Side-chain substitutions in a minibinder against a PgbA N-terminal domain-containing protein

The target was the plasminogen-binding protein PgbA N-terminal domain-containing protein from a hydrothermal vent metagenome.

Target sequence: MRNILFISLLSYFFTSSLMAGFYPSSQTSEVKSFNGNKITLTKPFSHKGMSGIVIHNFGSELQGISNYIIYEGGHNAITVGFEPIVHQELPAVKPKVRVKDKIIGGYLYNNILLLAPDADTYKKITSSAQKNWIHPDLYAMFLSKIGNQIPTKFNLLKFASEYQVGLIYIVEKGKGVLYDPISARYISSTKLSGLPSKGQFPFYMRLGKIDSGWFSRDAKGTYYNTVGNLR

Starting minibinder sequence: GDRLVEAFEEVHEAARELAKNGRYDEFEEAAESARKDVLKAFKKDGGGMSEDEVIDLLYQLVKIYRNQYKNIAEAIKDES

In silico complex, binder last:
């Protein structure tokens, strides 16, 4: 019993460490300097294309998001000119970025929407990592609400804004990729085996055809072409 | 599908309002209060889901906002 438990703990930690390379974690840095929309970071982040927030301390423990950023590699980031996600605990405020402002990269990366071709693939991926997996049924209901029929970069950003999604895990042919809806960048990739040759259009969901007229125009396509066209 | 989508949107807006006011310990109660209406809408508009799957999806709305709060609070606390 004791030796089996020790081996299980080692396997768990070792497995988690090996998977950290595909899934970036929340990371912190600071503003070293800035010029216009360009920020120099004190520390680099792990994955080019990661989005993040610049946090400003207004004194007396008052804090707010001064900017959203995209990590460009090395010590470089750029600010983005929109507020993609609203937070009650950390209201967006619009002062200029300041030196020594805290930067948090990947602050919602535990909240992941999974787009998969079928139920088996969904189950395999969600069981392989401890994440807050947002079921594609919620995204399907959102698409129905806004009258859209397939994933687009725009409606993924809108969904992420309303449902606090940091990453979209997208199953492509032979691989899984992580897409950051704020930066519109593909930031990580891993090989996948055993994928079906076809999938549910527009993606795996448990909802059948919704009687609201969501598919009233007879939208057609295949799973892999639908997610491939996001690129 | 319209009735089910509307029921979930109402729960989503209730969860947003709780989060807006910092009432994070009330999310499960809000989901339970919505359970009857969501299941009624499911019976009229349901797709290929079971009742258990619909209820699980309802509680995912709660989990989304709880994890948002937890992630932000932990990130700020570690680096402040």
């Amino acid at each position: 019993m004791r030796n089996i438990l020790f081996i299980s703990l080692l396997s768990y930690f070792f497995t988690s460490s090996l998977m950290a390379g595909f899934y970036p974690s929340s990371q912190t840095s600071e503003v070293k300097s800035f010029n216009g929309n360009k920020i120099t970071l004190t520390k680099p982040f792990s994955h080019k294309g990661m989005s993040g927030i610049v946090i400003h301390n207004f004194g007396s423990e008052l804090q707010g998001i001064s900017n959203y950023i995209i990590y460009e590699g090395g010590h470089n980031a750029i600010t983005v000119g929109f507020e993609p996600i609203v937070h009650q605990e950390l209201p967006a405020v619009k002062p200029k970025v300041r030196v020594k402002d805290k930067i948090i990269g990947g602050y919602l990366y535990n909240n992941i929407l999974l787009l998969a071709p079928d139920a088996d693939t969904y189950k395999k991926i969600t069981s392989s990592a401890q994440k807050n997996w947002i079921h594609p049924d919620l995204y399907a209901m959102f698409l129905s609400k806004i009258g859209n029929q397939i994933p687009t970069k725009f409606n993924l950003l809108k969904f992420a804004s309303e449902y606090q999604v940091g990453l979209i895990y997208i199953v492509e042919k032979g691989k899984g990729v992580l897409y950051d809806p704020i930066s519109a960048r593909y930031i990580s990739s891993t090989k996948l085996s055993g994928l079906p040759s076809k999938g549910q259009f527009p993606f795996y969901m448990r909802l059948g055809k919704i009687d609201s007229g969501w598919f009233s125009r007879d939208a057609k396509g295949t799973y892999y072409n639908t997610v491939g066209n996001l690129r | 599908g319209d009735r089910l989508v509307e029921a979930f949107e109402e729960v989503h807006e209730a969860a947003r309002e709780l989060a807006k006011n910092g009432r994070y310990d009330e999310f499960e109660e809000a989901a339970e209060s919505a359970r009857k209406d969501v299941l009624k809408a499911f019976k009229k508009d349901g797709g290929g889901m079971s009742e258990d799957e619909v209820i699980d999806l309802l509680y995912q709305l709660v989990k989304i906002y709880r994890n948002q709060y937890k992630n932000i609070a932990e990130a700020i606390k570690d680096e402040s």

All structures and binding effects described here were computed, and experiments would be needed to confirm them.

1. Ile72Tyr, in binder helix 3, increased predicted affinity and became the incumbent. Isoleucine had rested against target His87 and Tyr107, and tyrosine kept both while also reaching Leu90. The larger aromatic ring probably covered this patch more fully. Elsewhere, binder Phe8 gained contact with target Leu138.

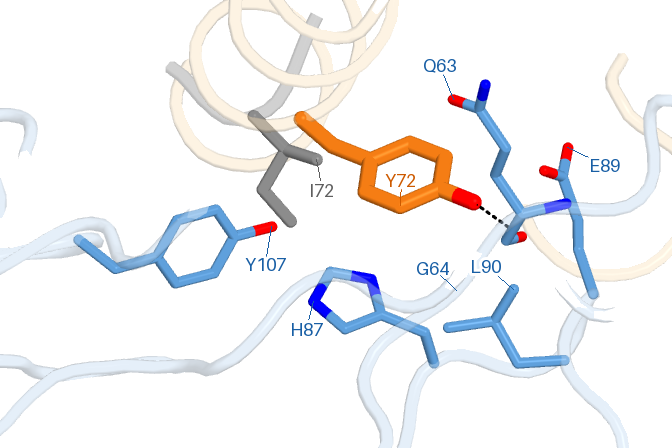
Ile72Tyr is shown near target His87, Leu90 and Tyr107, with the old side chain gray, the new one orange and target residues blue. Dashes in these pictures mark polar contacts in a single prediction; a bond that most other predictions lack is treated as absent in the text.

2. Leu4Phe in helix 1 and Ile76Ala in helix 3 together scored below the incumbent and were dropped. Phenylalanine added target Leu207 to the existing Met141 contact, whereas alanine only grazed target Leu90 and Gln63, the latter having been isoleucine's packing partner. The loss at position 76 may have outweighed the added contact, but the effects were not separated.

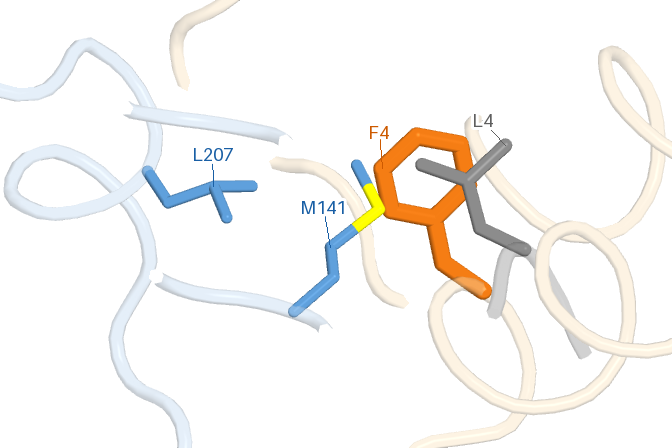
Leu4Phe is shown with target Met141 and Leu207.

3. Glu53Leu and Lys63Tyr, both in helix 3, gave a poorer predicted binder and were not kept. Leucine lay against target Arg206 as glutamate had, but offered no complementary negative charge, a possible cost. Lysine had only brushed target Asn132, and tyrosine found no stable partner.

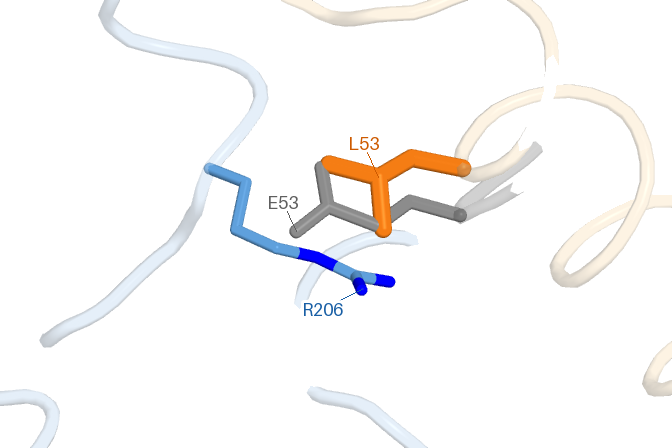
Glu53Leu is shown beside target Arg206.

4. With Leu57Asp and Lys63Ser in helix 3, the design was predicted to bind better and became the incumbent. Leucine had packed against target Asp137, Leu138 and Met141. Aspartate stayed close to Asp137 despite their like charges and formed a salt bridge with target Arg206, as did binder Asp56. Binder Gly47 gained a backbone hydrogen bond to target Gly208, and binder Val5 met target Lys145. Because Ser63 made no lasting contact, charge pairing around Arg206 seemed the likelier explanation, although neither substitution was tested alone.

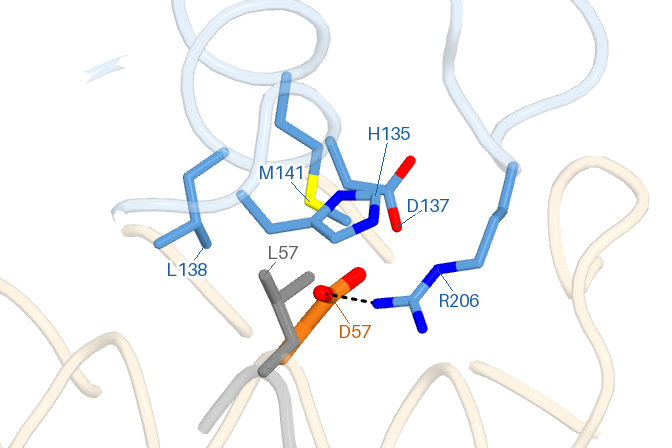
Leu57Asp is shown among target Asp137, Leu138, Met141 and Arg206.

5. Met49Trp, in the loop before helix 3, sharply decreased predicted affinity and was rejected. Tryptophan retained methionine's contacts with target Arg206 and Leu207 and exchanged Asp137 for Ile210. However, the hydrogen bonds from binder Gly47 to target Gly208 and from binder Asn67 to target Asn132 disappeared. The rigid indole may have displaced a loop that flexible methionine allowed to sit close.

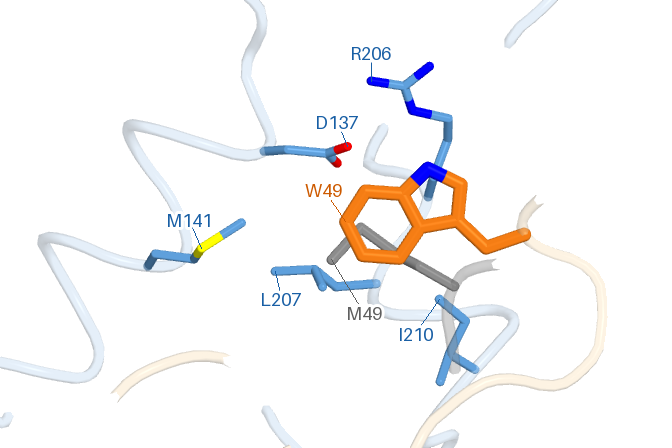
Met49Trp is shown with target Asp137, Arg206, Leu207 and Ile210.

6. His12Asp in helix 1, paired with Asp57Glu in helix 3, was expected to reduce affinity, so the incumbent stood. Histidine had packed against target Glu162 and Tyr163 and hydrogen-bonded to the Glu162 backbone. Aspartate instead formed a salt bridge with target Lys145 and a hydrogen bond with Tyr163, while binder Glu57 reproduced its predecessor's contacts. The binder shifted and helix 1 repacked, suggesting that the new salt bridge did not compensate for a disturbed fit.

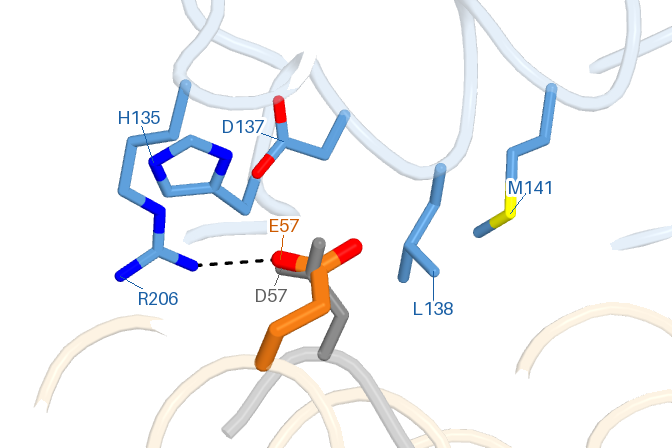
Asp57Glu is shown near target Asp137 and Arg206.

7. The loop substitution Gly47Ser and the helix 3 substitution Gln60Tyr scored far below the incumbent and were discarded. Each position lost a hydrogen bond to the target backbone, at Gly208 and His135 respectively, although tyrosine still leaned on His135. Binder Ile64 also parted from target Tyr163 and Gln164. Serine may have restricted a loop shape open to glycine, or tyrosine may have been too bulky to replace the amide.

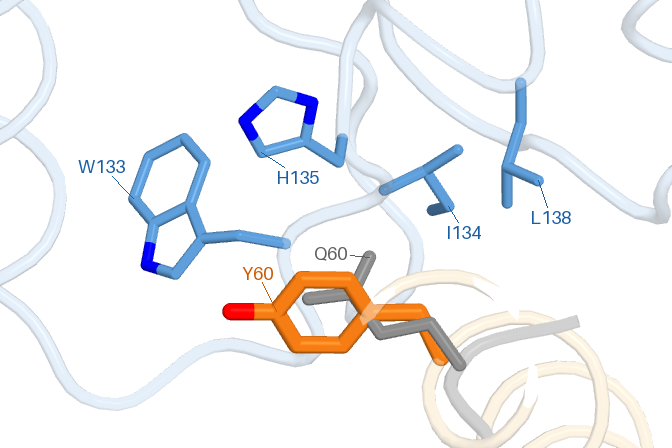
Gln60Tyr is shown with target Trp133, Ile134, His135 and Leu138.

8. Ala75Ile, late in helix 3, left predicted affinity essentially unchanged and was not adopted. Isoleucine kept alanine's contact with target Ile104 and extended to Tyr107, while binder Tyr72 picked up target Glu89. Extra nonpolar surface apparently brought little benefit here.

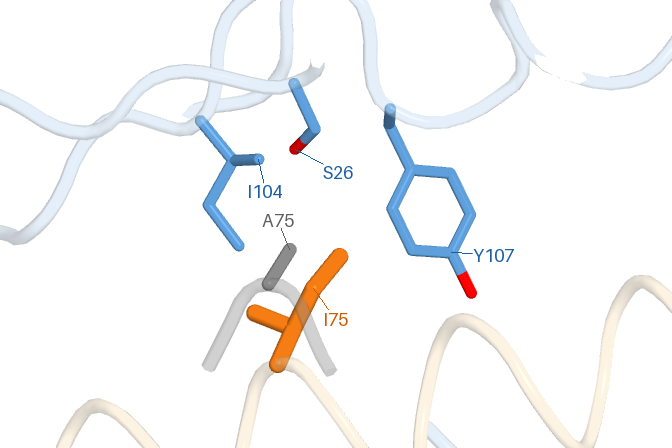
Ala75Ile is shown beside target Ile104 and Tyr107.

9. Combining Ala75Ile with Ser80Ala at the C-terminus scored level with the incumbent, which was retained. Isoleucine again spanned target Ile104 and Tyr107, and neither residue at position 80 engaged the target consistently. Binder Ile64 and Tyr65 lost contact with target Gln164, and binder Asn67 lost its hydrogen bond, without evident net cost.

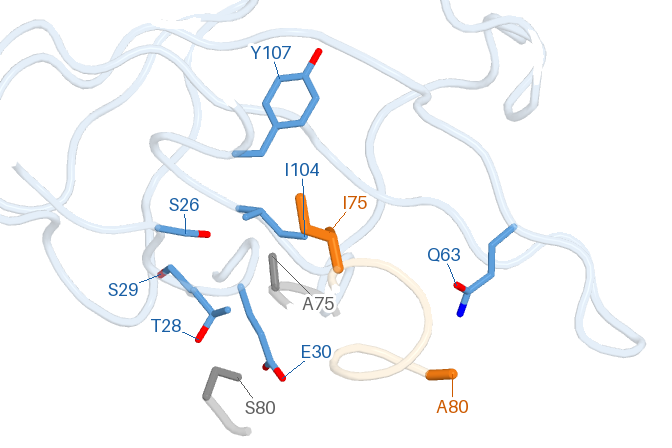
Ala75Ile and Ser80Ala are shown with target residues including Thr28, Ile104 and Tyr107.

10. Ile76Val, in helix 3, was predicted to bind about as well as the incumbent and was not carried forward. In the incumbent's model, isoleucine only skimmed target Ile55, and valine made similarly faint contacts with Ile55, Lys102 and Ile104. There was probably little packing to lose by shortening this side chain.

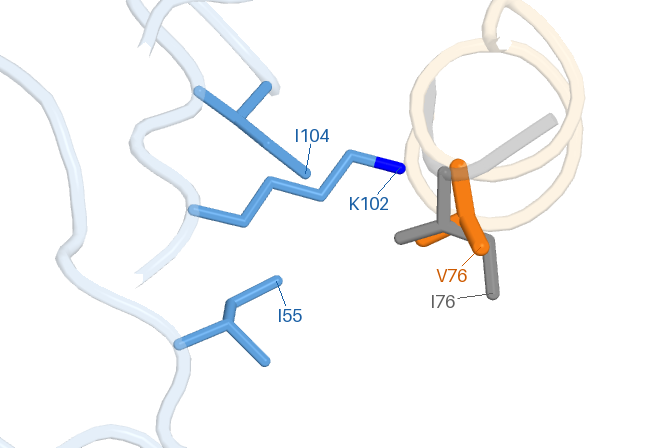
Ile76Val is shown near target Ile55, Lys102 and Ile104.

11. Ala19Pro in helix 1 and Ile76Lys in helix 3 made no appreciable difference to predicted affinity, and neither was kept. Position 19 traded a glancing contact with target Glu89 for one with Gln88, and lysine had no persistent partner. The binder shifted, gaining contacts with target Leu138, Met141 and Ser144 while losing others with Asn132 and Gln164. Proline often strains helices, but here the gains and losses may have cancelled.

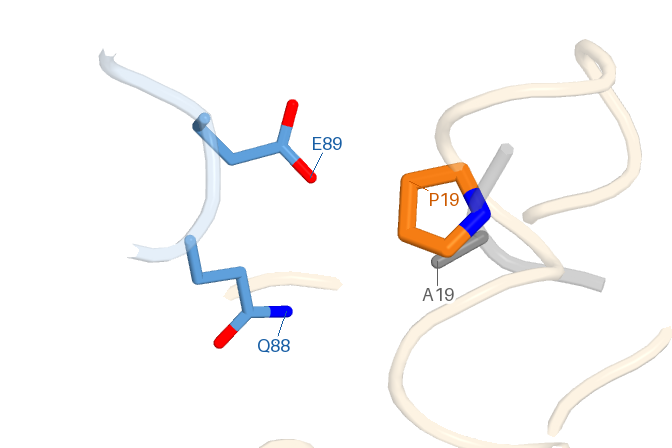
Ala19Pro is shown near target Gln88 and Glu89, with the old binder superimposed on the new pose.

12. Met49Phe in the loop and Ser80His at the C-terminus produced a much poorer predicted binder, which was rejected. Phenylalanine kept target Arg206 and Leu207 and touched Gly208 instead of Asp137, while position 80 remained disengaged. As in round 5, binder Gly47 and Asn67 lost their hydrogen bonds to the target. The recurrence suggested that an aromatic ring fitted poorly at position 49.

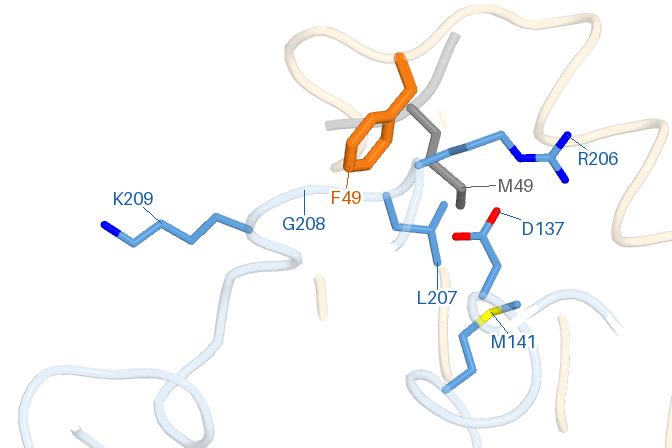
Met49Phe is shown with target Asp137, Arg206, Leu207 and Gly208.

13. Gln68Val and Tyr69Gly, neighbours in helix 3, scored about the same as the incumbent and did not replace it. Valine preserved packing against target Leu108 and Gln164 but gave up glutamine's contact and hydrogen bond with His87. Glycine removed a marginal contact with target Glu89. Neither original side chain appeared essential, though opposing effects could have been masked.

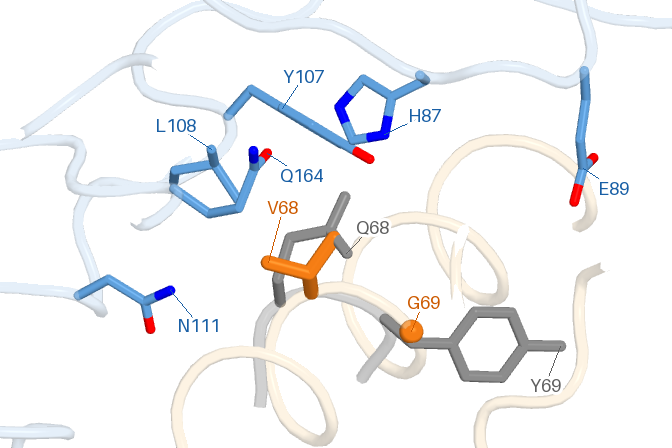
Gln68Val and Tyr69Gly are shown with target His87, Glu89, Leu108 and Gln164.

14. Gln60Asn with Gln68Val, both in helix 3, was expected to enhance affinity, and this design became the incumbent. Gln60 had hydrogen-bonded to the backbone of target His135; the shorter asparagine bonded to the backbones of both Trp133 and His135 and also touched Leu138. Valine nestled against target His87, Leu108 and Gln164. In helix 1, binder Arg16 and Ala19 gained hydrogen bonds to the target backbone at Glu162 and Gln88, respectively. Comparison with round 13 pointed to Asn60, but Tyr69Gly in that round prevented a clean attribution.

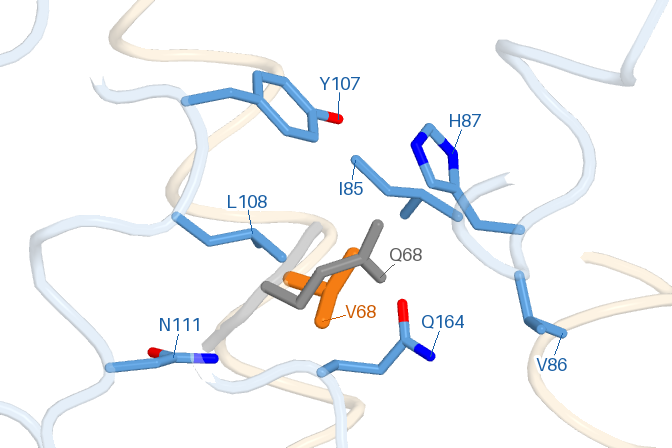
Gln68Val is shown among target His87, Leu108 and Gln164.

15. Asn67Gln, in helix 3, gave a comparable predicted binder and was set aside. The longer amide reached target Asn110 and Asn111 as well as the original partner, Asn132. Binder Val68 and Ala75, however, lost their respective contacts with target Leu108 and Ile104, possibly offsetting the gain.

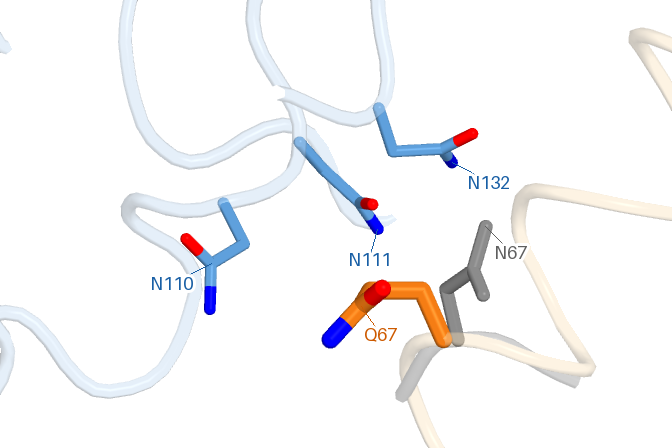
Asn67Gln is shown beside target Asn110, Asn111 and Asn132.

16. After Leu4Phe in helix 1 and Gly22Lys in the following loop, predicted affinity held steady and the incumbent remained. Leucine had only just reached target Leu207, whereas phenylalanine packed against it and Met141. Lysine forfeited glycine's backbone hydrogen bond to target Gln88, and binder Ala19 lost its bond to the same residue. Added packing may have balanced the lost hydrogen bonds.

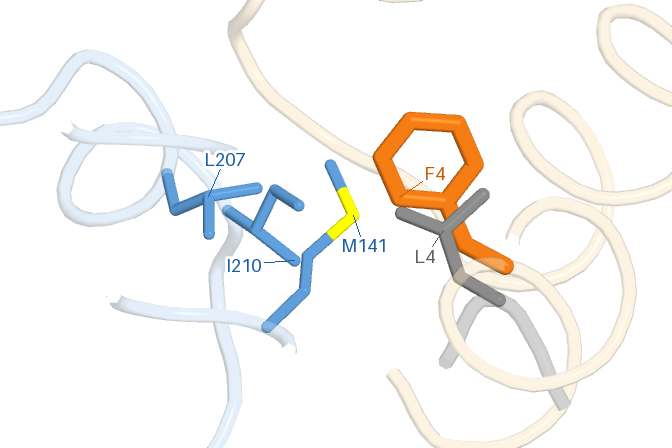
Leu4Phe is shown with target Met141, Leu207 and Ile210.

The best design came from round 14. It carried Leu57Asp, Gln60Asn, Lys63Ser, Gln68Val and Ile72Tyr, and was predicted to bind far better than the starting design, with a confidently modelled interface.

Final minibinder sequence: GDRLVEAFEEVHEAARELAKNGRYDEFEEAAESARKDVLKAFKKDGGGMSEDEVIDDLYNLVSIYRNVYKNYAEAIKDES

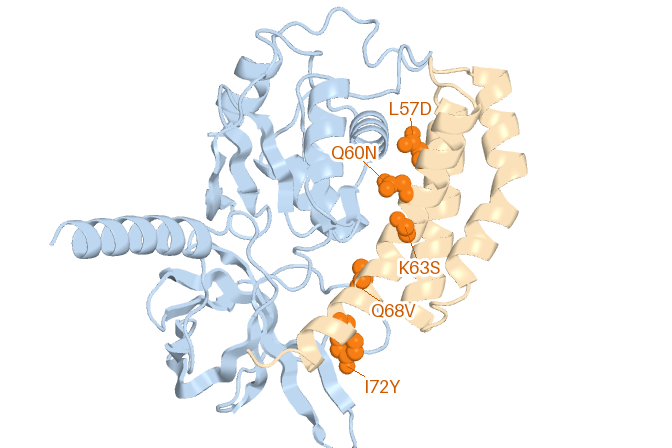
The whole final complex is shown with the target pale blue, the binder pale orange and side chains differing from the start as orange spheres.

Overall, the predictions favored a nonpolar core bordered by hydrogen bonds to the target backbone. Binder Val5, Phe8, Leu61 and Ile64 covered target Ile134, Leu138, Met141 and Tyr163, while binder Glu9 paired with target Lys145, and binder His12, Arg16 and Tyr65 bonded to the backbone of target Glu162. The clearest single preference was for tyrosine at position 72, against target His87, Leu90 and Tyr107. Paired substitutions supported acidic residues at 53 and 57 near target Arg206, a short amide at 60 and compact valine at 68. The predictions also favored keeping Gly47 and flexible Met49 in the binder loop, and avoiding aromatic rings at 49 and, less certainly, tyrosine at 60 or aspartate at 12. Larger side chains at 67 and 75 added contacts without improving predicted affinity.